# Side-chain substitutions in a minibinder against a Nudix hydrolase domain

A tryptophan preceded by two arginines marked the binding site on the target, a Nudix hydrolase domain-containing protein from Rhizobiaceae. All structures and effects on binding were computed, not measured, and reflect how a structure prediction model rated the interface.

Target sequence: MLQQLAQTPDALFGKGFGQQYGALCFRYKEDRSEIEILVVTSRGSRRWVIPKGWPMKGKKPYEAAAVEAWEEAGVRGRVKKDPVGRYTYLKELNTGSVAPCIVELFQIEVTEISPNFKEQGQRVLDWVSPR

Starting binder, 79 residues: MIEKLNDNYEVLAEFESKDPLLVLIEHIKTKMLYIIPYDRLKAKGFSRKEKREYLYEIFILNFGEDEELFDKLFDYIFN

Modelled complex:
């Protein structure tokens, strides 16, 4: 079982964990008393997730999260530079094994939404209210 | 806040209209946020015991072996 945790590519898994950066993109509803959070479907399994992805060469963590929000969902906004949280999940690998992956979370107050973005047509987008 | 789980953690929000269920948890003192994604489709047909074991796989990665917190979270999700 443990040997089925995949050997991670290069330094991203050098400590036994993958590292990703995620975007908690929020907007205020029209009455500004409540917020909505952006979720998207993953491309492979079509499961609902927040925008997230791997580190990007030459970009700080919060910048990478912002790029993922734009590329995956066409949203931009005010990005808080310090992370607001993190979570760990088991990422299914192409080999059929799983590897742990830490997602550092950065909030983005959305100021711009565009239908024209890199992954248009590859993901379903939705804005959801907290219960 | 939807529900205080114990002295240290509270559920701020959940997005139950989606699958996986996304539960947003906050550490009360530090304000750090955590997400617990519970995949109800993968758990379809599981017994209550199997659902508990499945949730624990995700839980332990985020909170360690905190059994009291886990029991509270499990009850929150499934009661």
């Amino acid at each position: 079982m443990l040997q089925q945790l995949a050997q991670t590519p290069d330094a991203l898994f050098g400590k036994g964990f993958g590292q990703q950066y995620g975007a908690l993109c929020f907007r205020y509803k029209e009455d500004r008393s409540e917020i909505e959070i952006l979720v998207v479907t993953s491309r492979g399994s079509r499961r609902w997730v927040i925008p997230k992805g791997w580190p990007m060469k030459g970009k700080k963590p919060y910048e990478a999260a912002a790029v993922e929000a734009w590329e995956e969902a066409g949203v931009r906004g005010r990005v808080k530079k310090d992370p607001v949280g993190r979570y760990t999940y088991l990422k299914e690998l192409n080999t059929g094994s799983v590897a742990p992956c830490i997602v550092e979370l950065f909030q983005i107050e959305v100021t711009e939404i565009s239908p024209n973005f890199k992954e248009q047509g590859q993901r379903v987008l939705d804005w959801v209210s907290p219960r | 806040m939807i529900e205080k789980l114990n002295d240290n953690y509270e559920v701020l929000a959940e997005f139950e209209s989606k699958d996986p269920l996304l539960v947003l948890i906050e550490h009360i003192k530090t304000k750090m946020l955590y997400i617990i994604p519970y995949d109800r489709l993968k758990a379809k047909g599981f017994s209550r015991k199997e659902k508990r074991e499945y949730l624990y796989e995700i839980f332990i990665l985020n909170f360690g072996e905190d059994e009291e917190l886990f029991d509270k979270l499990f009850d929150y999700i499934f009661n």

Each mutant was made from, and compared with, the working design, meaning the best binder up to that point. All substitutions were in the binder.

## The binder's strands and first helix

In A13I+L61F, binder Ala13 had rested on target Pro130, and Leu61, in the binder's first helix, on target Thr88, Tyr89 and Leu90. The result was a predicted loss. Ile13 added target Ile37, while Phe61 left Tyr89 and Leu90 for target Phe13 and Phe17. The backbone hydrogen bond between binder Glu14 and target Arg131 also disappeared, suggesting that the added bulk disturbed the fit.

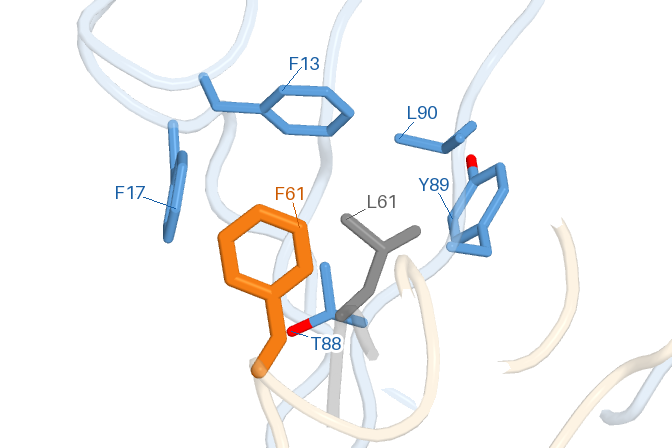
L61F near target Phe13, Phe17, Thr88, Tyr89 and Leu90, with the old side chain gray, the new one orange and the target's residues blue. Throughout, dashed lines are the polar contacts of just the one model drawn; the description keeps to bonds found in a majority of the models.

A13E+L22M+L33W+Y34Q altered Ala13 and three other strand positions. Binder Leu33 had lain against target Val84 and formed backbone hydrogen bonds with Val84 and Arg86. Binder Leu22 had grazed target Val39 and Trp48, and binder Tyr34 had grazed Arg86. A large predicted loss followed. The binder could not be placed reliably, so no contacts explained it, although crowding by tryptophan at the paired strands was one possibility.

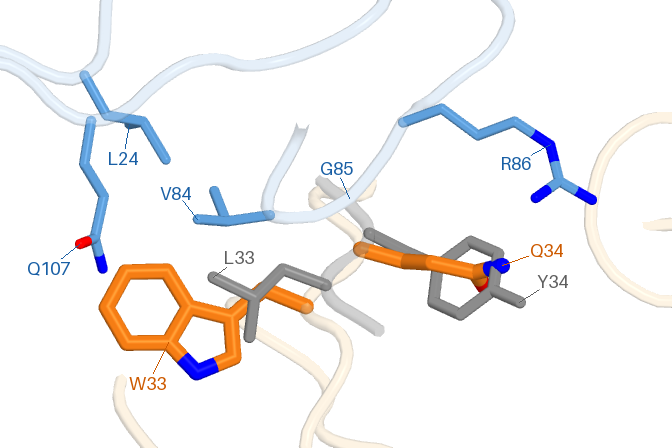
L33W+Y34Q beside target Leu24, Val84, Gly85, Arg86 and Gln107.

E14V+L41E replaced a strand glutamate salt-bridged to target Arg131 and a loop leucine lying against target Arg47. This mutant gave a predicted gain and became the working design. Val14 lost the salt bridge but kept its backbone bond and packing with Arg131, while Glu41 only brushed Arg47. An acid may have suited that basic patch better than leucine, but the contacts offered no clear explanation.

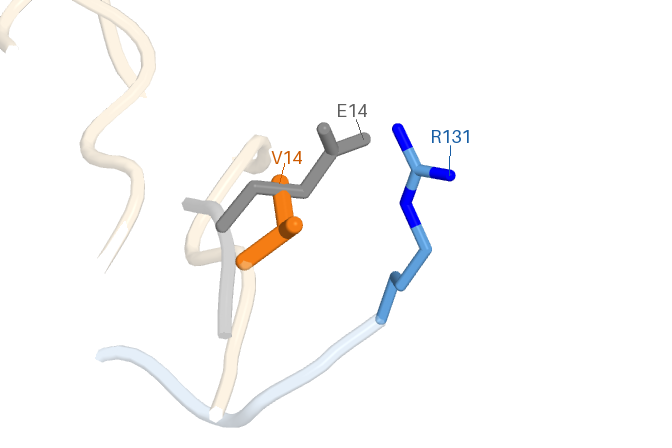
E14V beside target Arg131.

In D19W+N62L, binder Asp19 had formed a salt bridge with target Arg47 and a backbone bond with target Trp48. Binder Asn62 had touched target Tyr87 and hydrogen-bonded to the backbone of target Thr88. The predicted loss was large. Trp19 scarcely reached Trp48, Leu62 kept only the packing, and binder Lys18 lost its salt bridge to target Asp126. The missing polar interactions were the likely cause.

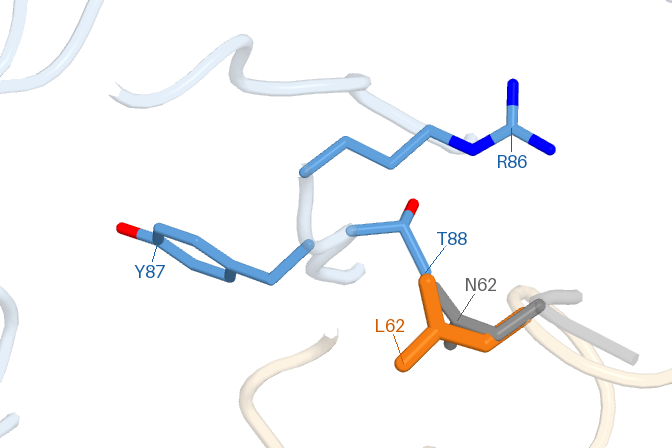
N62L beside target Arg86, Tyr87 and Thr88.

L33F+Y34Q+E57L+Y76R changed the pair facing target Val84 and Arg86, along with two helix residues: Glu57, which had touched target Leu90, and Tyr76, which had skimmed target Arg131. It produced a large predicted loss. Phe33 kept the backbone bonds and reached target Leu24, and Leu57 added target Leu5, but binder Met32 left target Gly85 and binder Leu61 left target Tyr89. Bulk at position 33, or repulsion between the new Arg76 and Arg131, may have been responsible.

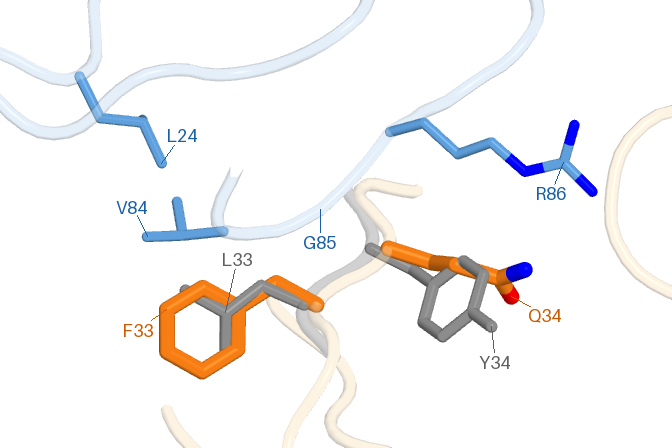
L33F+Y34Q near target Leu24, Val84, Gly85 and Arg86.

V14P+I28R+E41N+L61E replaced the valine bonded to target Arg131, the glutamate near target Arg47, the leucine on target Thr88 to Leu90, and a loop isoleucine without a lasting contact. A loss was predicted. The binder shifted, Pro14 moved onto target Pro130, and Glu61 lost Tyr89 while forming a backbone hydrogen bond to target Thr8. Proline has no backbone NH to donate, which could explain the broken pairing with Arg131.

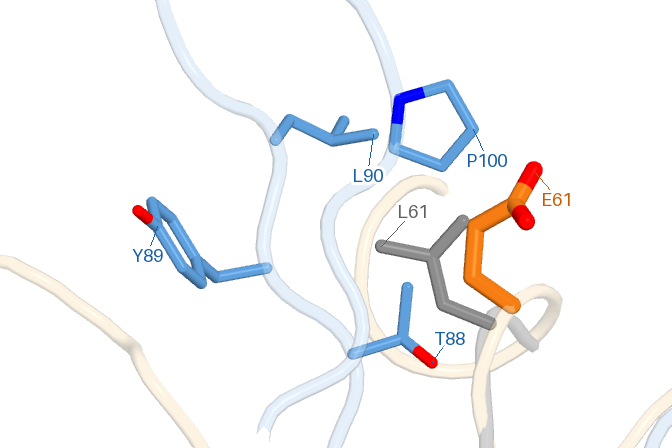
L61E near target Thr88, Tyr89, Leu90 and Pro100.

## Around target Trp48 and Asp126

In K18Y+L33R, binder Lys18 had touched target Trp48 and formed a salt bridge with target Asp126, while binder Leu33 had covered target Val84. The mutant showed a large predicted loss. Tyr18 hydrogen-bonded to Asp126 and Arg33 to target Gln107, but the packing on Val84 vanished, as did the salt bridge from binder Asp19 to target Arg47. The new bonds apparently did not make up for the lost nonpolar fit and charge pairs.

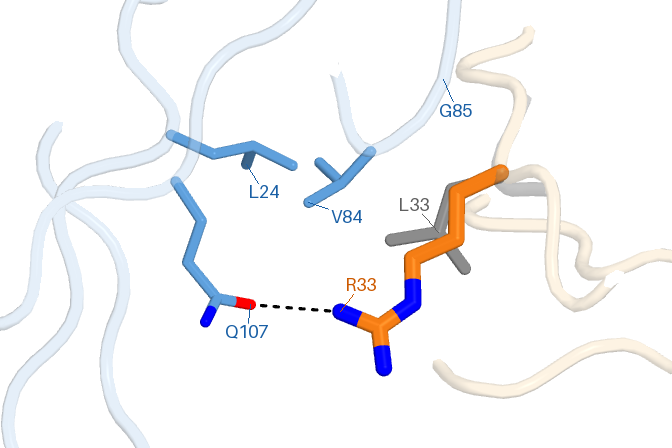
L33R near target Leu24, Val84, Gly85 and Gln107.

P20A+I77V changed a proline against target Trp48 and a second-helix isoleucine with no stable target partner. It brought a predicted gain and was carried forward. The binder settled into a new position, with Ala20 still on Trp48 and the Val77 backbone bonded to target Arg131. Binder Phe15 reached target Ile35, binder Glu16 paired with the backbone of target Ser129, and binder Ser17 bonded to target Asp126, which binder Lys18 had left. Removing proline may have allowed longer strand pairing, though neither substitution was tested alone.

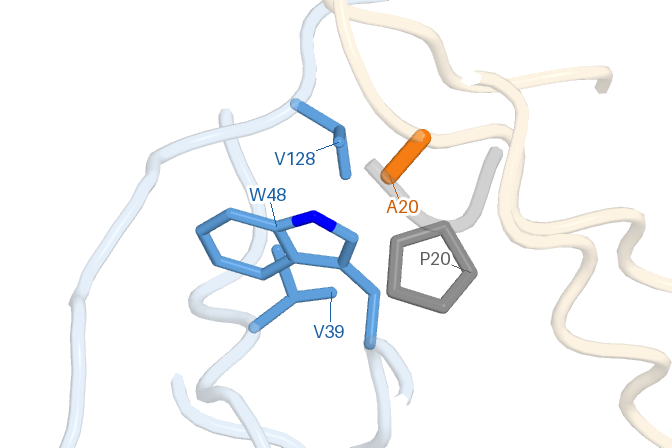
P20A near target Val39, Trp48 and Val128, with the old binder laid onto the new pose.

In E3K+E10Q+D19N+I58L, binder Asp19 had been lying on target Trp48, close to the like charge of target Asp126. Binder Ile58 had touched target Tyr89, and neither glutamate had a persistent contact. The outcome was a predicted gain, and all four substitutions entered the working design. Asn19 stayed on Trp48 and hydrogen-bonded to Asp126, while the other three new residues had no steady partners. Binder Glu41 also gained a hydrogen bond to Trp48. Turning a repulsion into a hydrogen bond was a plausible reason, although it was not isolated.

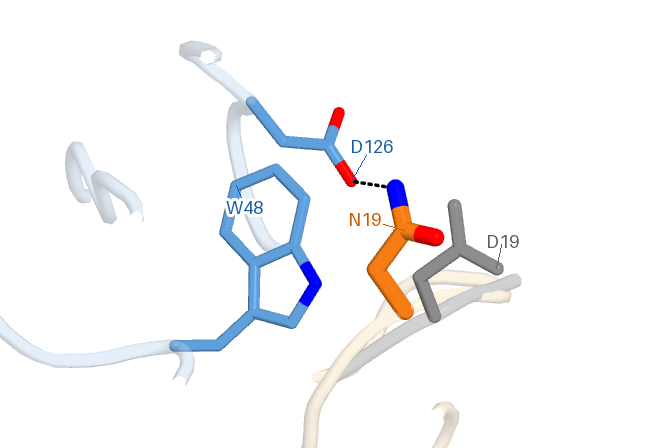
D19N beside target Trp48 and Asp126.

N19I+P37V+I60T+L61Y replaced that asparagine, a proline on target Tyr87, an isoleucine with no regular contact, and the leucine on target Thr88 to Leu90. The combination gave a predicted loss. Ile19 touched target Asp126 without bonding to it, Val37 moved to target Trp48, and Tyr61 retained the leucine's partners. Placing a nonpolar group against the Asp126 carboxylate probably contributed.

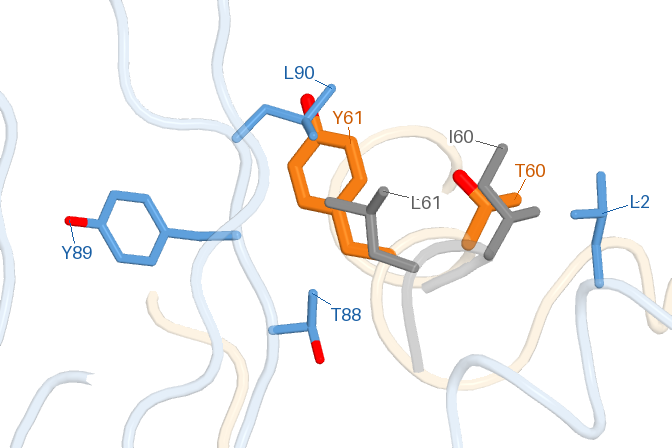
I60T+L61Y near target Leu2, Thr88, Tyr89 and Leu90.

## The target's hydrophobic patch and Arg47 strand

In F15L+P37K, binder Phe15 had spanned target Ile35, Ile37, Val128, Ser129 and Pro130, and binder Pro37 had met target Tyr87. A large loss was predicted. Leu15 no longer reached Ile35, and Lys37 exchanged Tyr87 for target Trp48 and Val49. Leucine may have underfilled the patch, and lysine may have been poorly suited to the neighborhood of target Arg47.

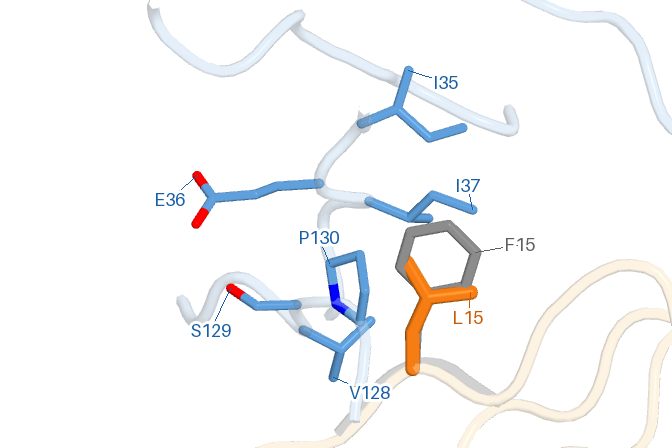
F15L among target Ile35, Ile37, Val128, Ser129 and Pro130.

D39N+E41D altered two acids. Binder Asp39 had contacted target Arg47 and Trp48 and hydrogen-bonded to the Trp48 backbone, while binder Glu41 had both touched and bonded to Trp48. Predicted binding was essentially unchanged, and the working design was kept. Asn39 reproduced the aspartate's contacts and Asp41 retained the hydrogen bond, suggesting that a charge at position 39 was dispensable.

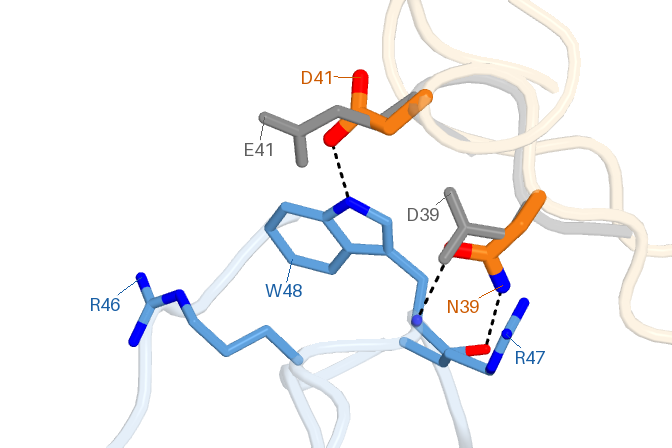
D39N+E41D beside target Arg46, Arg47 and Trp48.

V14I+D39L replaced the same aspartate and the valine paired with target Arg131. Here the result was a large predicted loss. Ile14 preserved the valine's contacts. Leu39 still lay against target Arg47 and Trp48 but lacked the bond to the Trp48 backbone, and binder Lys42 left Arg47. Set beside the tolerated asparagine, this pointed to a need for hydrogen bonding at position 39.

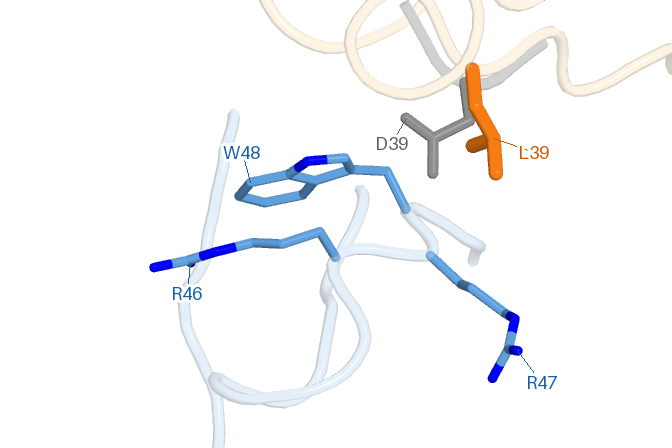
D39L beside target Arg46, Arg47 and Trp48.

## Along target Arg86 to Leu90 and Val128 to Arg131

In L21F+E41S+L61V+F63L, binder Leu21 had grazed target Arg131, binder Glu41 had bonded to target Trp48, and binder Leu61 had covered target Thr88 to Leu90. Phe63 had no consistent target contact. The mutant registered a predicted loss. The new residues kept much the same partners, but binder Ile35 lost target Ile50 and Tyr87 while gaining a backbone bond to target Arg86. The cost may therefore have been indirect, through looser packing nearby.

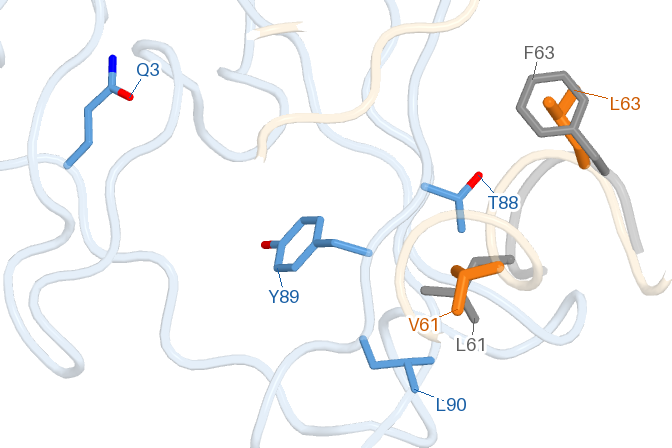
L61V+F63L near target Gln3, Thr88, Tyr89 and Leu90.

L21R+Y34H changed the leucine at the edge of target Arg131 and a tyrosine resting on target Arg86. Neither a clear gain nor a clear loss was predicted, so the working design stood. Arg21 brought a like charge near Arg131, and His34 made only glancing contact with Arg86, which binder Met32 now touched. Both positions appeared to be peripheral.

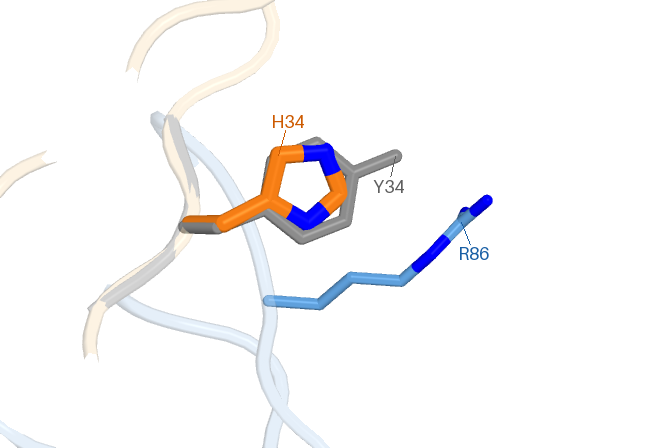
Y34H beside target Arg86.

V14A+F15I shortened the valine paired with target Arg131 and replaced the ring covering the hydrophobic patch around target Ile37. It led to a large predicted loss. The binder shifted, leaving Ile15 on only target Val39 and Val128, and the backbone bonds from binder positions 14 and 16 to target Arg131 and Ser129 disappeared. The aromatic ring may have helped to hold this strand in register, although alanine's weaker preference for strands could also have mattered.

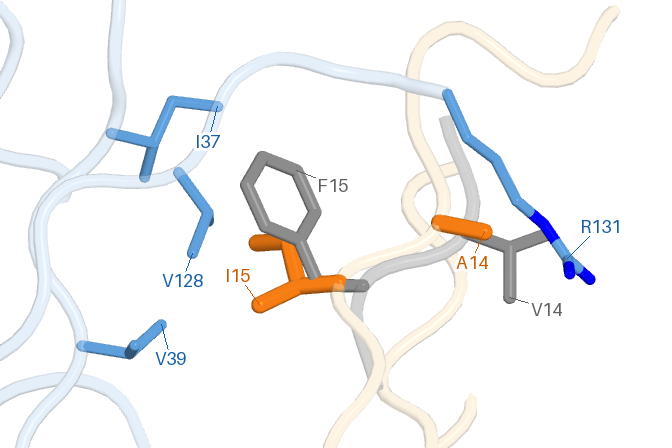
V14A+F15I near target Ile37, Val39, Val128 and Arg131, with the old binder laid onto the new pose.

## The whole interface

The best design carried E3K+E10Q+E14V+D19N+P20A+L41E+I58L+I77V. It showed a large predicted gain over the starting binder, and its interface was modelled with confidence.

Final sequence: MIKKLNDNYQVLAVFESKNALLVLIEHIKTKMLYIIPYDREKAKGFSRKEKREYLYELFILNFGEDEELFDKLFDYVFN

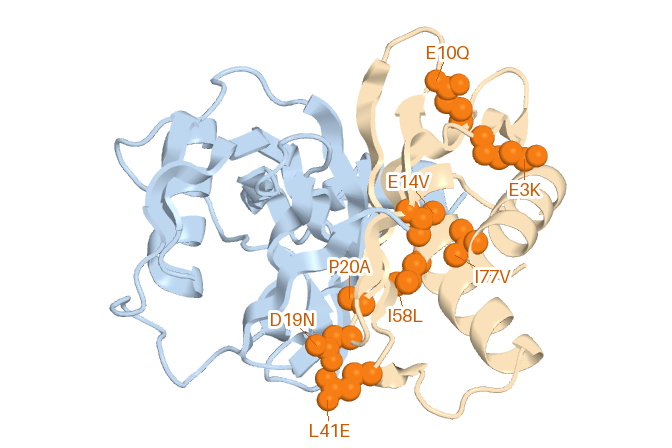
The final complex, with the target pale blue, the binder pale orange and the side chains that differ from the start as orange spheres.

The predictions favored a binder that paired its backbone with two stretches of the target: positions 14 and 16 with target Arg131 and Ser129, and position 33 with target Val84 and Arg86. Because substitutions always came in groups, the side-chain preferences remain inferences. The favored nonpolar residues were phenylalanine at 15 for the patch around target Ile37, leucine at 33 for target Val84, and leucine at 61 for target Thr88 to Leu90, supported by binder Ile35 against target Ile50 and Tyr87.

Around target Trp48 and Asp126, the predictions favored compact hydrogen-bonding side chains, namely asparagine at binder position 19 and aspartate or asparagine at 39, together with alanine at 20. They disfavored hydrophobic residues at 19 and 39, smaller aliphatic residues at 15, aromatic residues or arginine at 33, and proline in the paired strand at 14.